The target is the FAD assembly factor SdhE from Gammaproteobacteria.

Target sequence: MEKSLLVKQLNFKARRGMKETSRIVRNLLDQIEDMSDEDLLELKKFIDLDDQKMFDYIFKHREIFFKDFSKLKKYFII

Starting minibinder: SSELSAKELRALLRLYKILSKAEDAYEEKAEEDPDGSIAKALRAGIKALQRAIANPDQYSVDEMKELAEEVKKEIEKAAQ

The two are predicted to dock like this:
């Protein structure tokens, strides 16, 4: 994982992305102290998604999202 | 650029978490009293967090943790 790429993606997603996706990313970041190393690696894969793909996963294809990112499912409040 | 360990990833994600909270707190305090000591401390903390996030190779995991905790204290003061 490239440190500088992750930093650019985190800054964009957490701060300046779509309000809907940045809220989801913030909620996940609030829970990182509860995450295992494997959960954190999967969170990084989720954060690496571009904004539109992240939006589509969260708001259009939630069931596919939970299959593809199964380690993150437990951190979502439905 | 090197690969991040799980410890380094956790430290960076913690900095981002605190940055997001500090920006929210600063926005509120700057509207009320932009020249106050709390708003100035939050602005300084935000700049320090941004610098660490932009230059992660210059900070150890422990240094990132200390910075996050320092700014977290300023956020807590703002909430009083």
């Amino acid at each position: 994982m490239e440190k500088s790429l992750l930093v650019k993606q985190l800054n964009f997603k957490a701060r300046r992305g779509m309000k809907e996706t940045s809220r989801i990313v913030r909620n996940l970041l609030d829970q990182i102290e509860d995450m295992s190393d494997e959960d954190l690696l999967e969170l990084k894969k989720f954060i690496d998604l571009d904004d539109q793909k992240m939006f589509d996963y969260i708001f259009k294809h939630r069931e596919i999202f939970f299959k593809d990112f199964s380690k993150l499912k437990k951190y979502f409040i439905i | 650029s090197s690969e991040l360990s799980a410890k380094e990833l956790r430290a960076l994600l913690r900095l981002y978490k605190i940055l997001s909270k500090a920006e929210d707190a600063y926005e509120e305090k700057a509207e009320e009293d932009p020249d106050g000591s709390i708003a100035k401390a939050l602005r300084a903390g935000i700049k320090a967090l941004q610098r660490a996030i932009a230059n992660p190779d210059q900070y150890s995991v422990d240094e990132m943790k200390e910075l996050a905790e320092e700014v977290k204290k300023e956020i807590e003061k703002a909430a009083q």

Every structure and binding outcome described here was computed rather than measured.

The first step, L9R+K17R, sent predicted affinity sharply down. In the binder's first helix, L9 had rested against target L6, L40, L41 and K44, and K17 against target D30. The variant could not be placed reliably, plausibly because it pushed a charge into a leucine-rich patch.

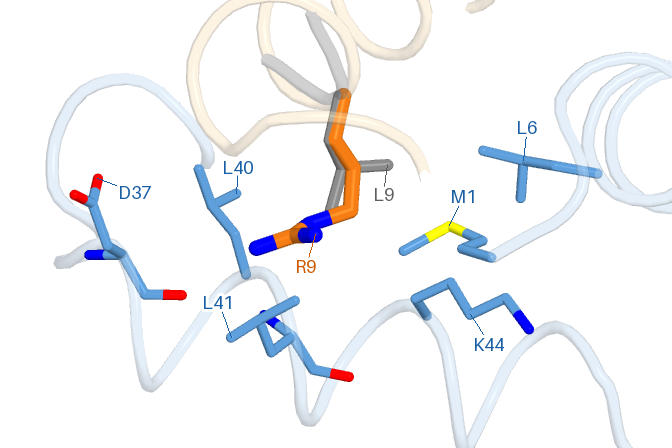
L9R overlaid on the earlier pose, with the old side chain gray, the new one orange, and target residues including L6, L40, L41 and K44 blue. Only one of the repeated predictions is pictured each time, with dashes for its possible hydrogen bonds; the discussion ignores those that don't recur across predictions.

S1M+R10E was computed to be strongly unfavorable. Binder S1 had no stable contact, but R10 had hydrogen-bonded to the target backbone at I32 and M35, formed a salt bridge with D37 and leaned on L40. Glutamate cannot donate those hydrogen bonds and would repel D37, which may explain why no convincing complex emerged.

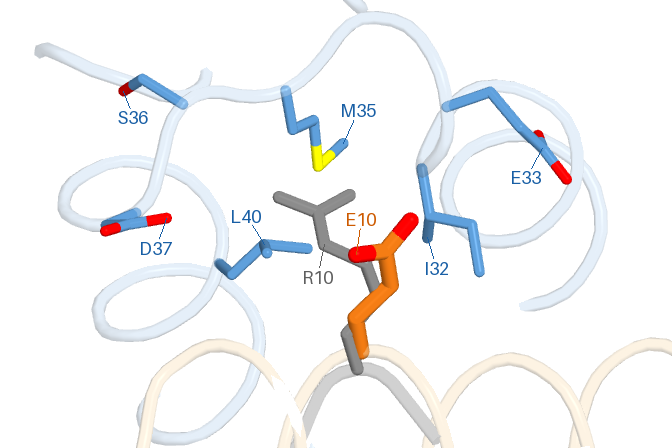
R10E beside target I32, M35, D37 and L40.

With E8A+R10I, predicted affinity fell. Alanine gave up the binder's salt bridge from E8 to target K3, while isoleucine kept only the contact with target L40, and the binder shifted. Hydrophobic contact alone seemed a poor substitute for the lost polar links.

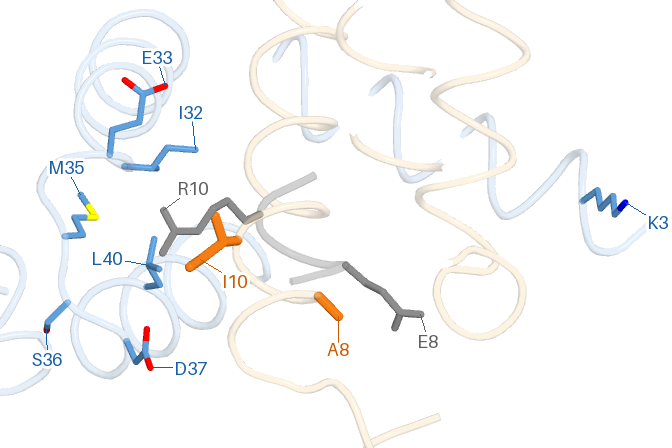
R10I and E8A with target K3, D37 and L40.

L4R+K17S left predicted affinity about level. Binder loop position 4 let go of target K3, and position 17 traded target D30 for L29 as the pose moved. The starting sequence remained the working design.

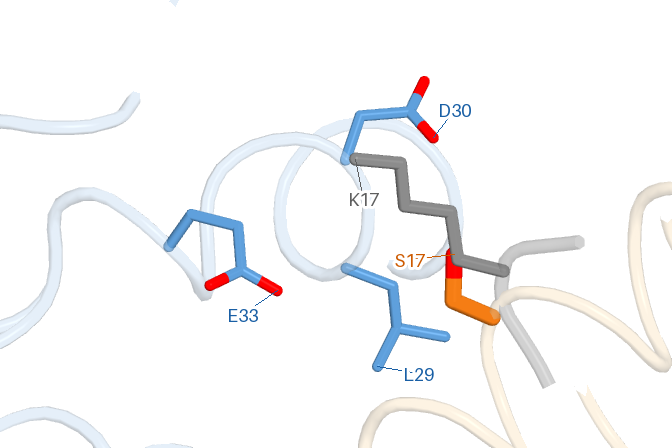
K17S near target L29, D30 and E33.

R10K+E23M was expected to reduce affinity greatly, and gave no dependable pose. Lysine kept the charge at binder position 10 but lacks arginine's broad, multipronged hydrogen-bonding head. Methionine also could not maintain the salt bridge from binder E23 to target R15, so either swap could have been responsible.

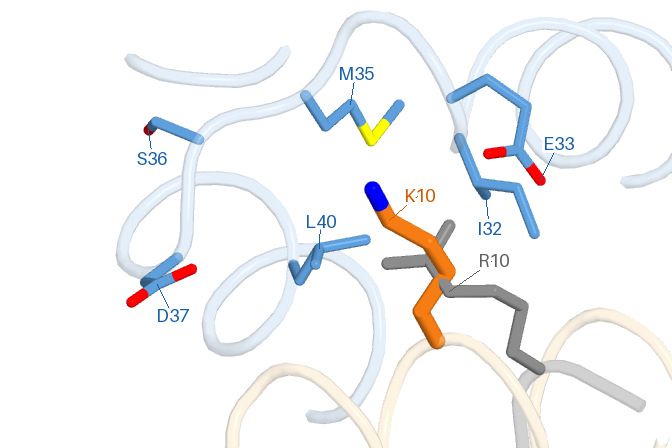
R10K beside target I32, M35 and D37.

Predicted affinity rose with I53T+D57S, which became the working design. Binder I53, in the second helix, had touched target V7, and loop residue D57 had paired with target K3; neither replacement held a contact. The binder resettled, losing other links to K3 while its L12, L13 and Y16 gained target K44, L40 and I47, respectively. Releasing the target's N-terminal end may have let the first helix sit better.

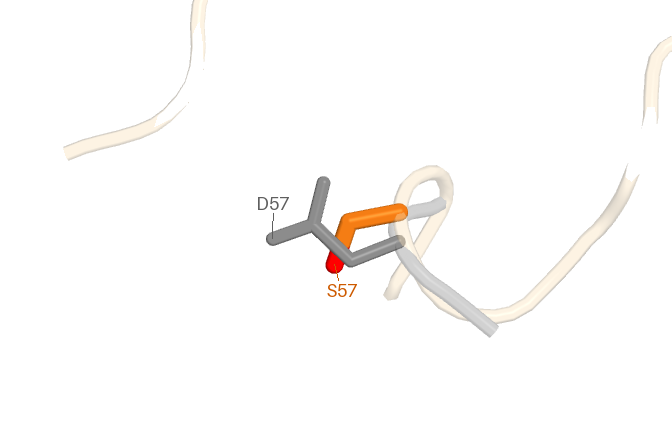
D57S, with the old binder overlaid on the new pose and no target residue close enough to draw.

A6K+K17F brought a steep fall in predicted affinity. Binder A6 had only grazed target D37, while K17 now lay against target L29 and formed a salt bridge with E33. Exchanging that charge for a bulky ring may have hurt, but there was no trustworthy pose to inspect.

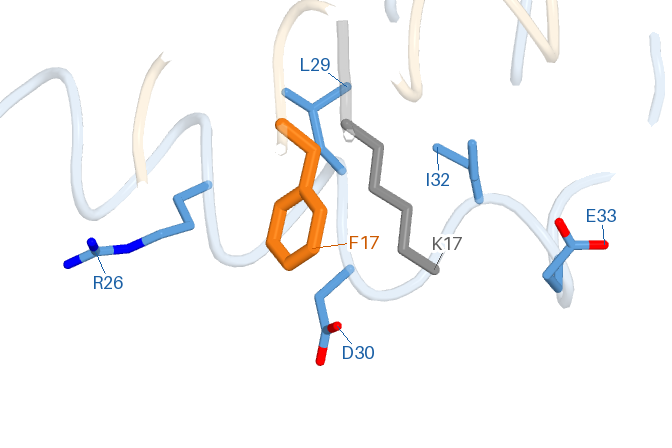
K17F near target L29, D30 and E33.

The step R10Y+K21P was computed to be unfavorable. Tyrosine touched target I32, E33 and L40 and hydrogen-bonded to E33, but lost arginine's bonds to M35 and D37. Proline removed the salt bridge from binder K21 to target D30, and may also have strained the helix.

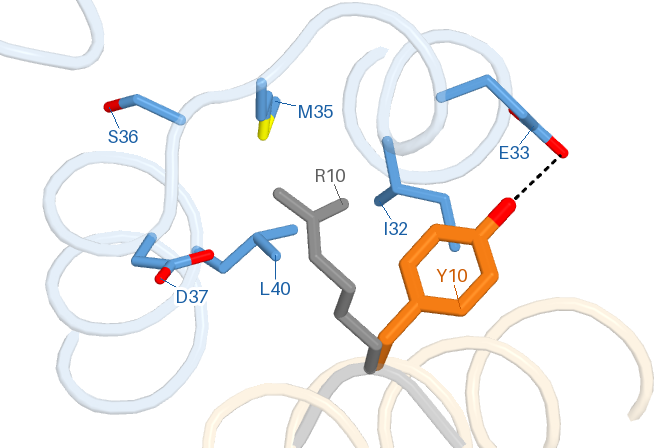
R10Y among target I32, E33, D37 and L40.

K21Y+A44S was expected to enhance affinity greatly, and both swaps joined the working design. Where lysine had paired with target D30, tyrosine lay against R26 and D30 and hydrogen-bonded to D30. Binder S20 gained a backbone hydrogen bond with target R26, and binder L13 reached target L29. The ring's mix of packing and polar bonding offered a plausible explanation, although binder S44, in the second helix without a stable target contact, could have helped indirectly.

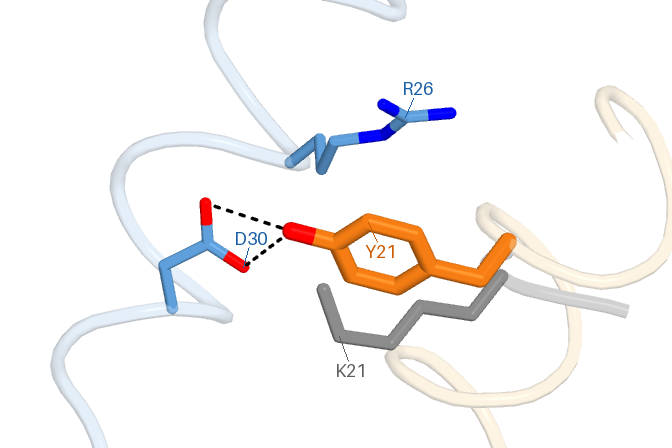
K21Y with target R26 and D30.

E3P+S37R made no real difference to predicted affinity and was not kept. Neither binder position, one in the opening loop and one in the second helix, engaged the target consistently before or after.

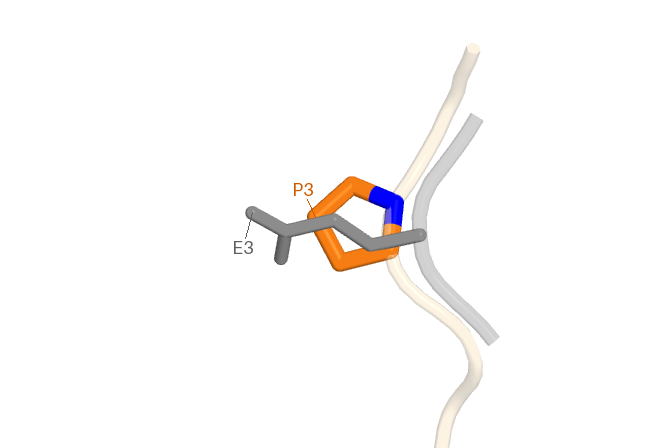
E3P, with no target residue near enough to show.

E8Q+S37R was computed to be neutral, leaving the working design unchanged. Binder E8 had already lost its salt bridge to target K3 when the pose moved, and neither new side chain found a partner.

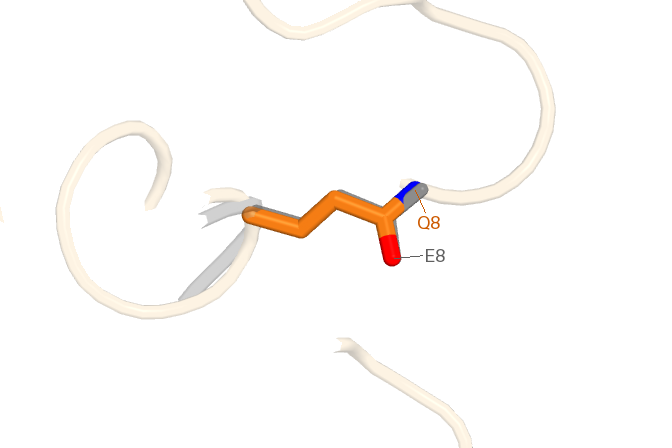
E8Q, with no target residue within drawing range.

After E23Q+Q58N, predicted affinity held steady, and the pair was set aside. Binder E23 no longer paired with target R15, and glutamine made no lasting contact either. Nor did either residue at binder loop position 58.

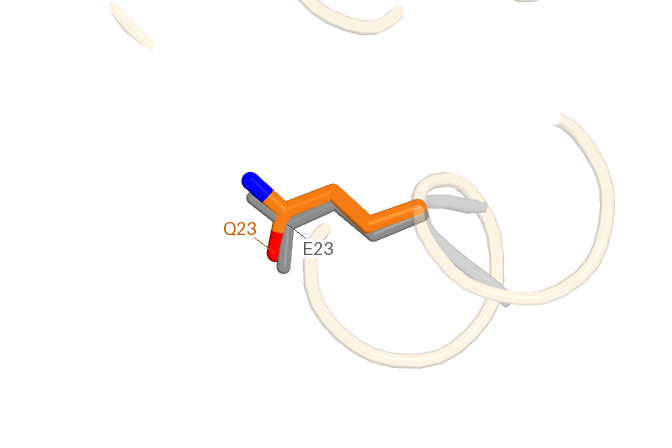
E23Q, with no target residue close enough to appear.

L9I+L12G was expected to reduce affinity. Isoleucine preserved the contacts with target L40, L41 and K44, whereas glycine lost the packing of binder L12 against K44. That loss, along with glycine's weak preference for helices, was a likely cause, though isoleucine's different shape could also have mattered.

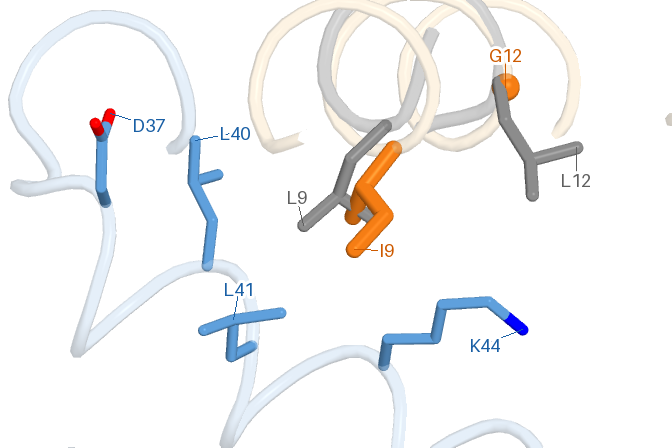
L9I and L12G facing target L40, L41 and K44.

K17L+Y21K left predicted affinity roughly unchanged and was not adopted. Leucine touched target L29 and D30 just as lysine had. At binder position 21, lysine kept target R26 but lost D30, and binder S20 lost its backbone hydrogen bond. The contacts did not explain why this cost so little, which cautioned against crediting Y21 alone for the earlier gain.

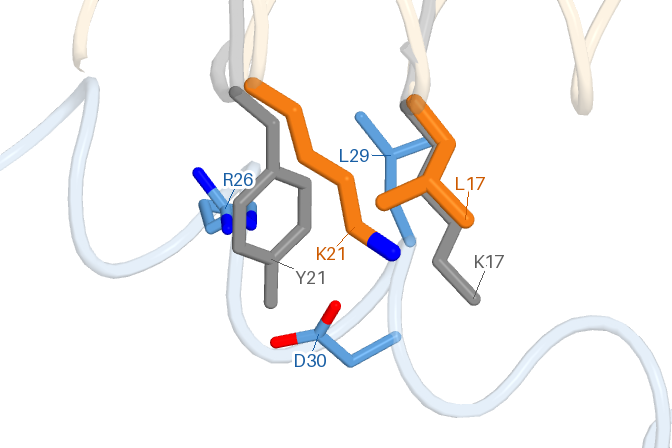
K17L and Y21K alongside target R26, L29 and D30.

Predicted affinity fell with L12I+Y16F. Binder position 12 lost target K44. Binder Y16 had rested on target L29 and I47, but phenylalanine only brushed L29 in a shifted pose. Though conservative, the two swaps together appeared to loosen the packing along the helix.

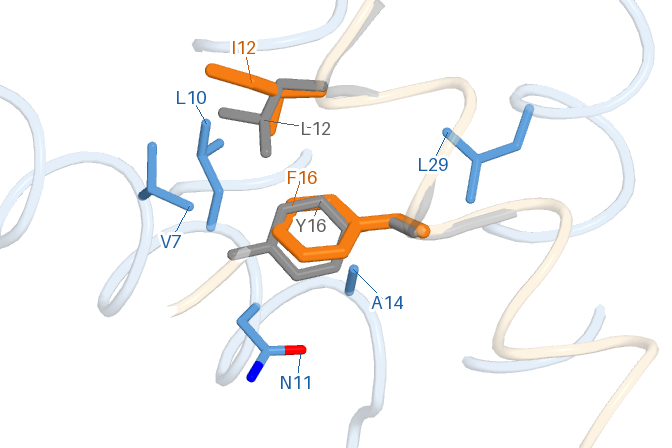
Y16F and L12I, with the old binder overlaid on the new pose, near target V7, L10, N11, A14 and L29.

R10M+L13R was computed to be highly unfavorable, with no credible bound arrangement. Methionine could not supply the polar bonds of binder R10. Binder L13 had nestled among target L29, I32, L40 and L43, a hydrophobic pocket probably ill suited to a charged arginine.

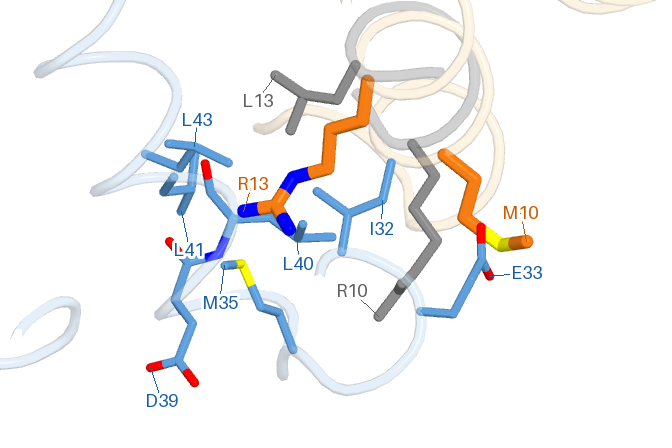
L13R and R10M overlaid on the earlier pose, near target I32, M35, L40 and L43.

With L13F+S20V, predicted affinity dropped sharply. Phenylalanine kept leucine's neighbors and added target K44 and I47. Valine still touched target R26 but lost serine's hydrogen bonds to it, and the salt bridge from binder R14 to target E33 disappeared. Lost polar bonds, a crowded pocket or both could have been to blame.

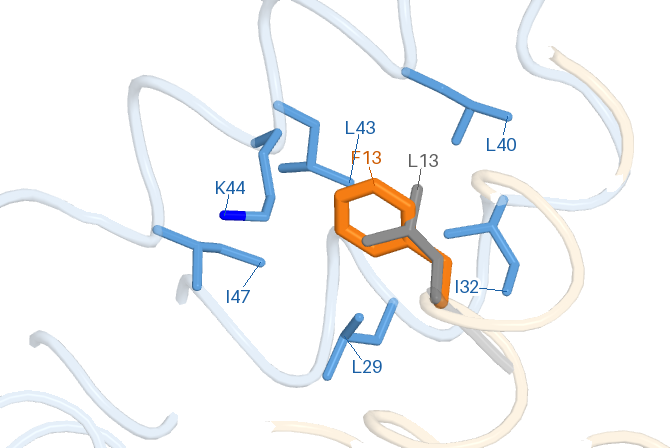
L13F, with the old binder overlaid on the new pose, among target L29, I32, L40, L43, K44 and I47.

L12Y+E27A was expected to reduce affinity substantially. Tyrosine only skimmed target K44, where leucine had packed, and alanine lost a marginal contact with target K19. The pose moved and binder L13 lost target L43, suggesting that the larger ring may have unseated the helix.

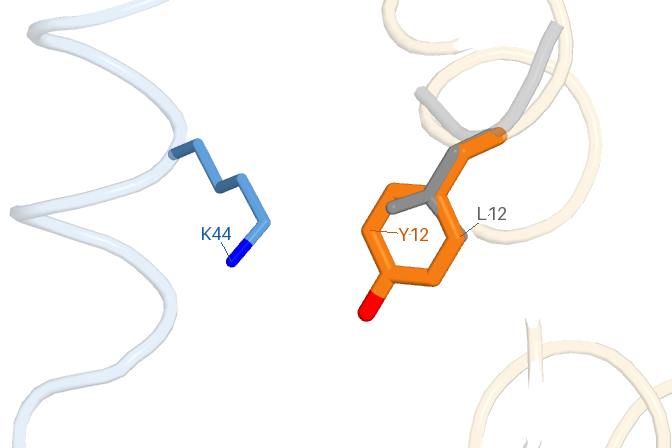
L12Y beside target K44.

L13F+D24E lowered predicted affinity. Phenylalanine again reached target K44 and I47, and glutamate retained the salt bridge from binder position 24 to target R26, so no lost contact explained the result. Both variants containing L13F fared poorly, hinting that the pocket preferred leucine's size, although that swap was never tested alone.

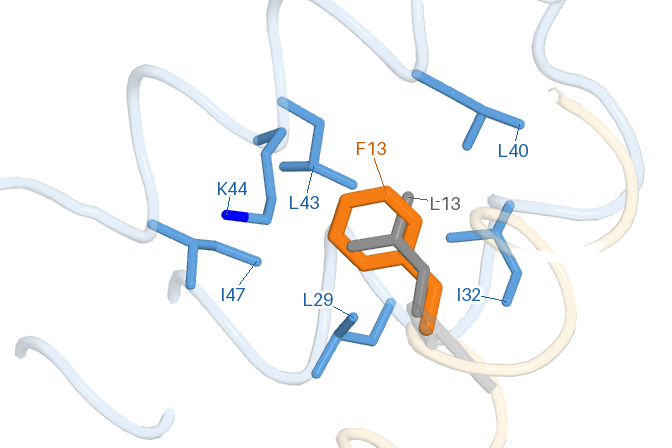
L13F surrounded by target L29, I32, L40, L43, K44 and I47.

The best design overall carried K21Y+A44S+I53T+D57S, with a confidently modelled interface and predicted affinity far above that of the start.

Final sequence: SSELSAKELRALLRLYKILSYAEDAYEEKAEEDPDGSIAKALRSGIKALQRATANPSQYSVDEMKELAEEVKKEIEKAAQ

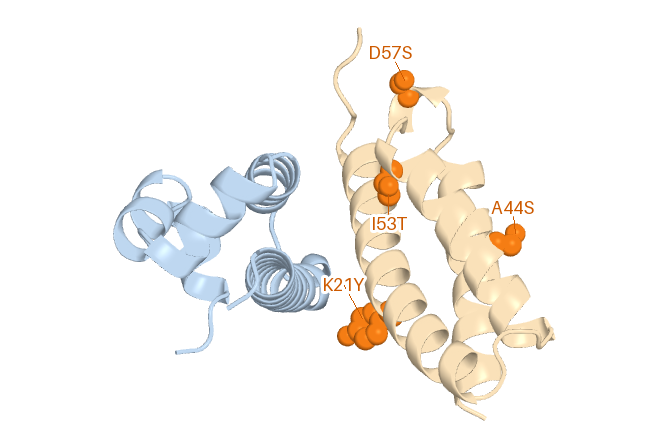
The whole final complex, with the target pale blue, the binder pale orange and side chains changed from the start as orange spheres.

For this target, the predictions favor one binder helix with a hydrophobic center and polar anchors. Leucines at binder positions 9 and 12 cover the patch of target L40, L41 and K44, binder L13 fills the pocket of target L29, I32, L40 and L43, and binder Y16 spans target L29 and I47. Arginine is favored at binder position 10, where it grips both target D37 and the nearby backbone; every variant replacing it lost predicted affinity, though each carried a second swap. Binder R14 pairs with target E33, while binder S20, Y21 and D24 offer hydrogen bonds, a ring and a negative charge to target R26 and D30.

Contacts with target K3 and V7 appear dispensable, and binder position 17 seems to tolerate serine or leucine. With the caveat that all swaps came in pairs, the predictions argue against charge at binder positions 9 and 13, larger rings at 12 and 13, and glycine or proline within the binding helix.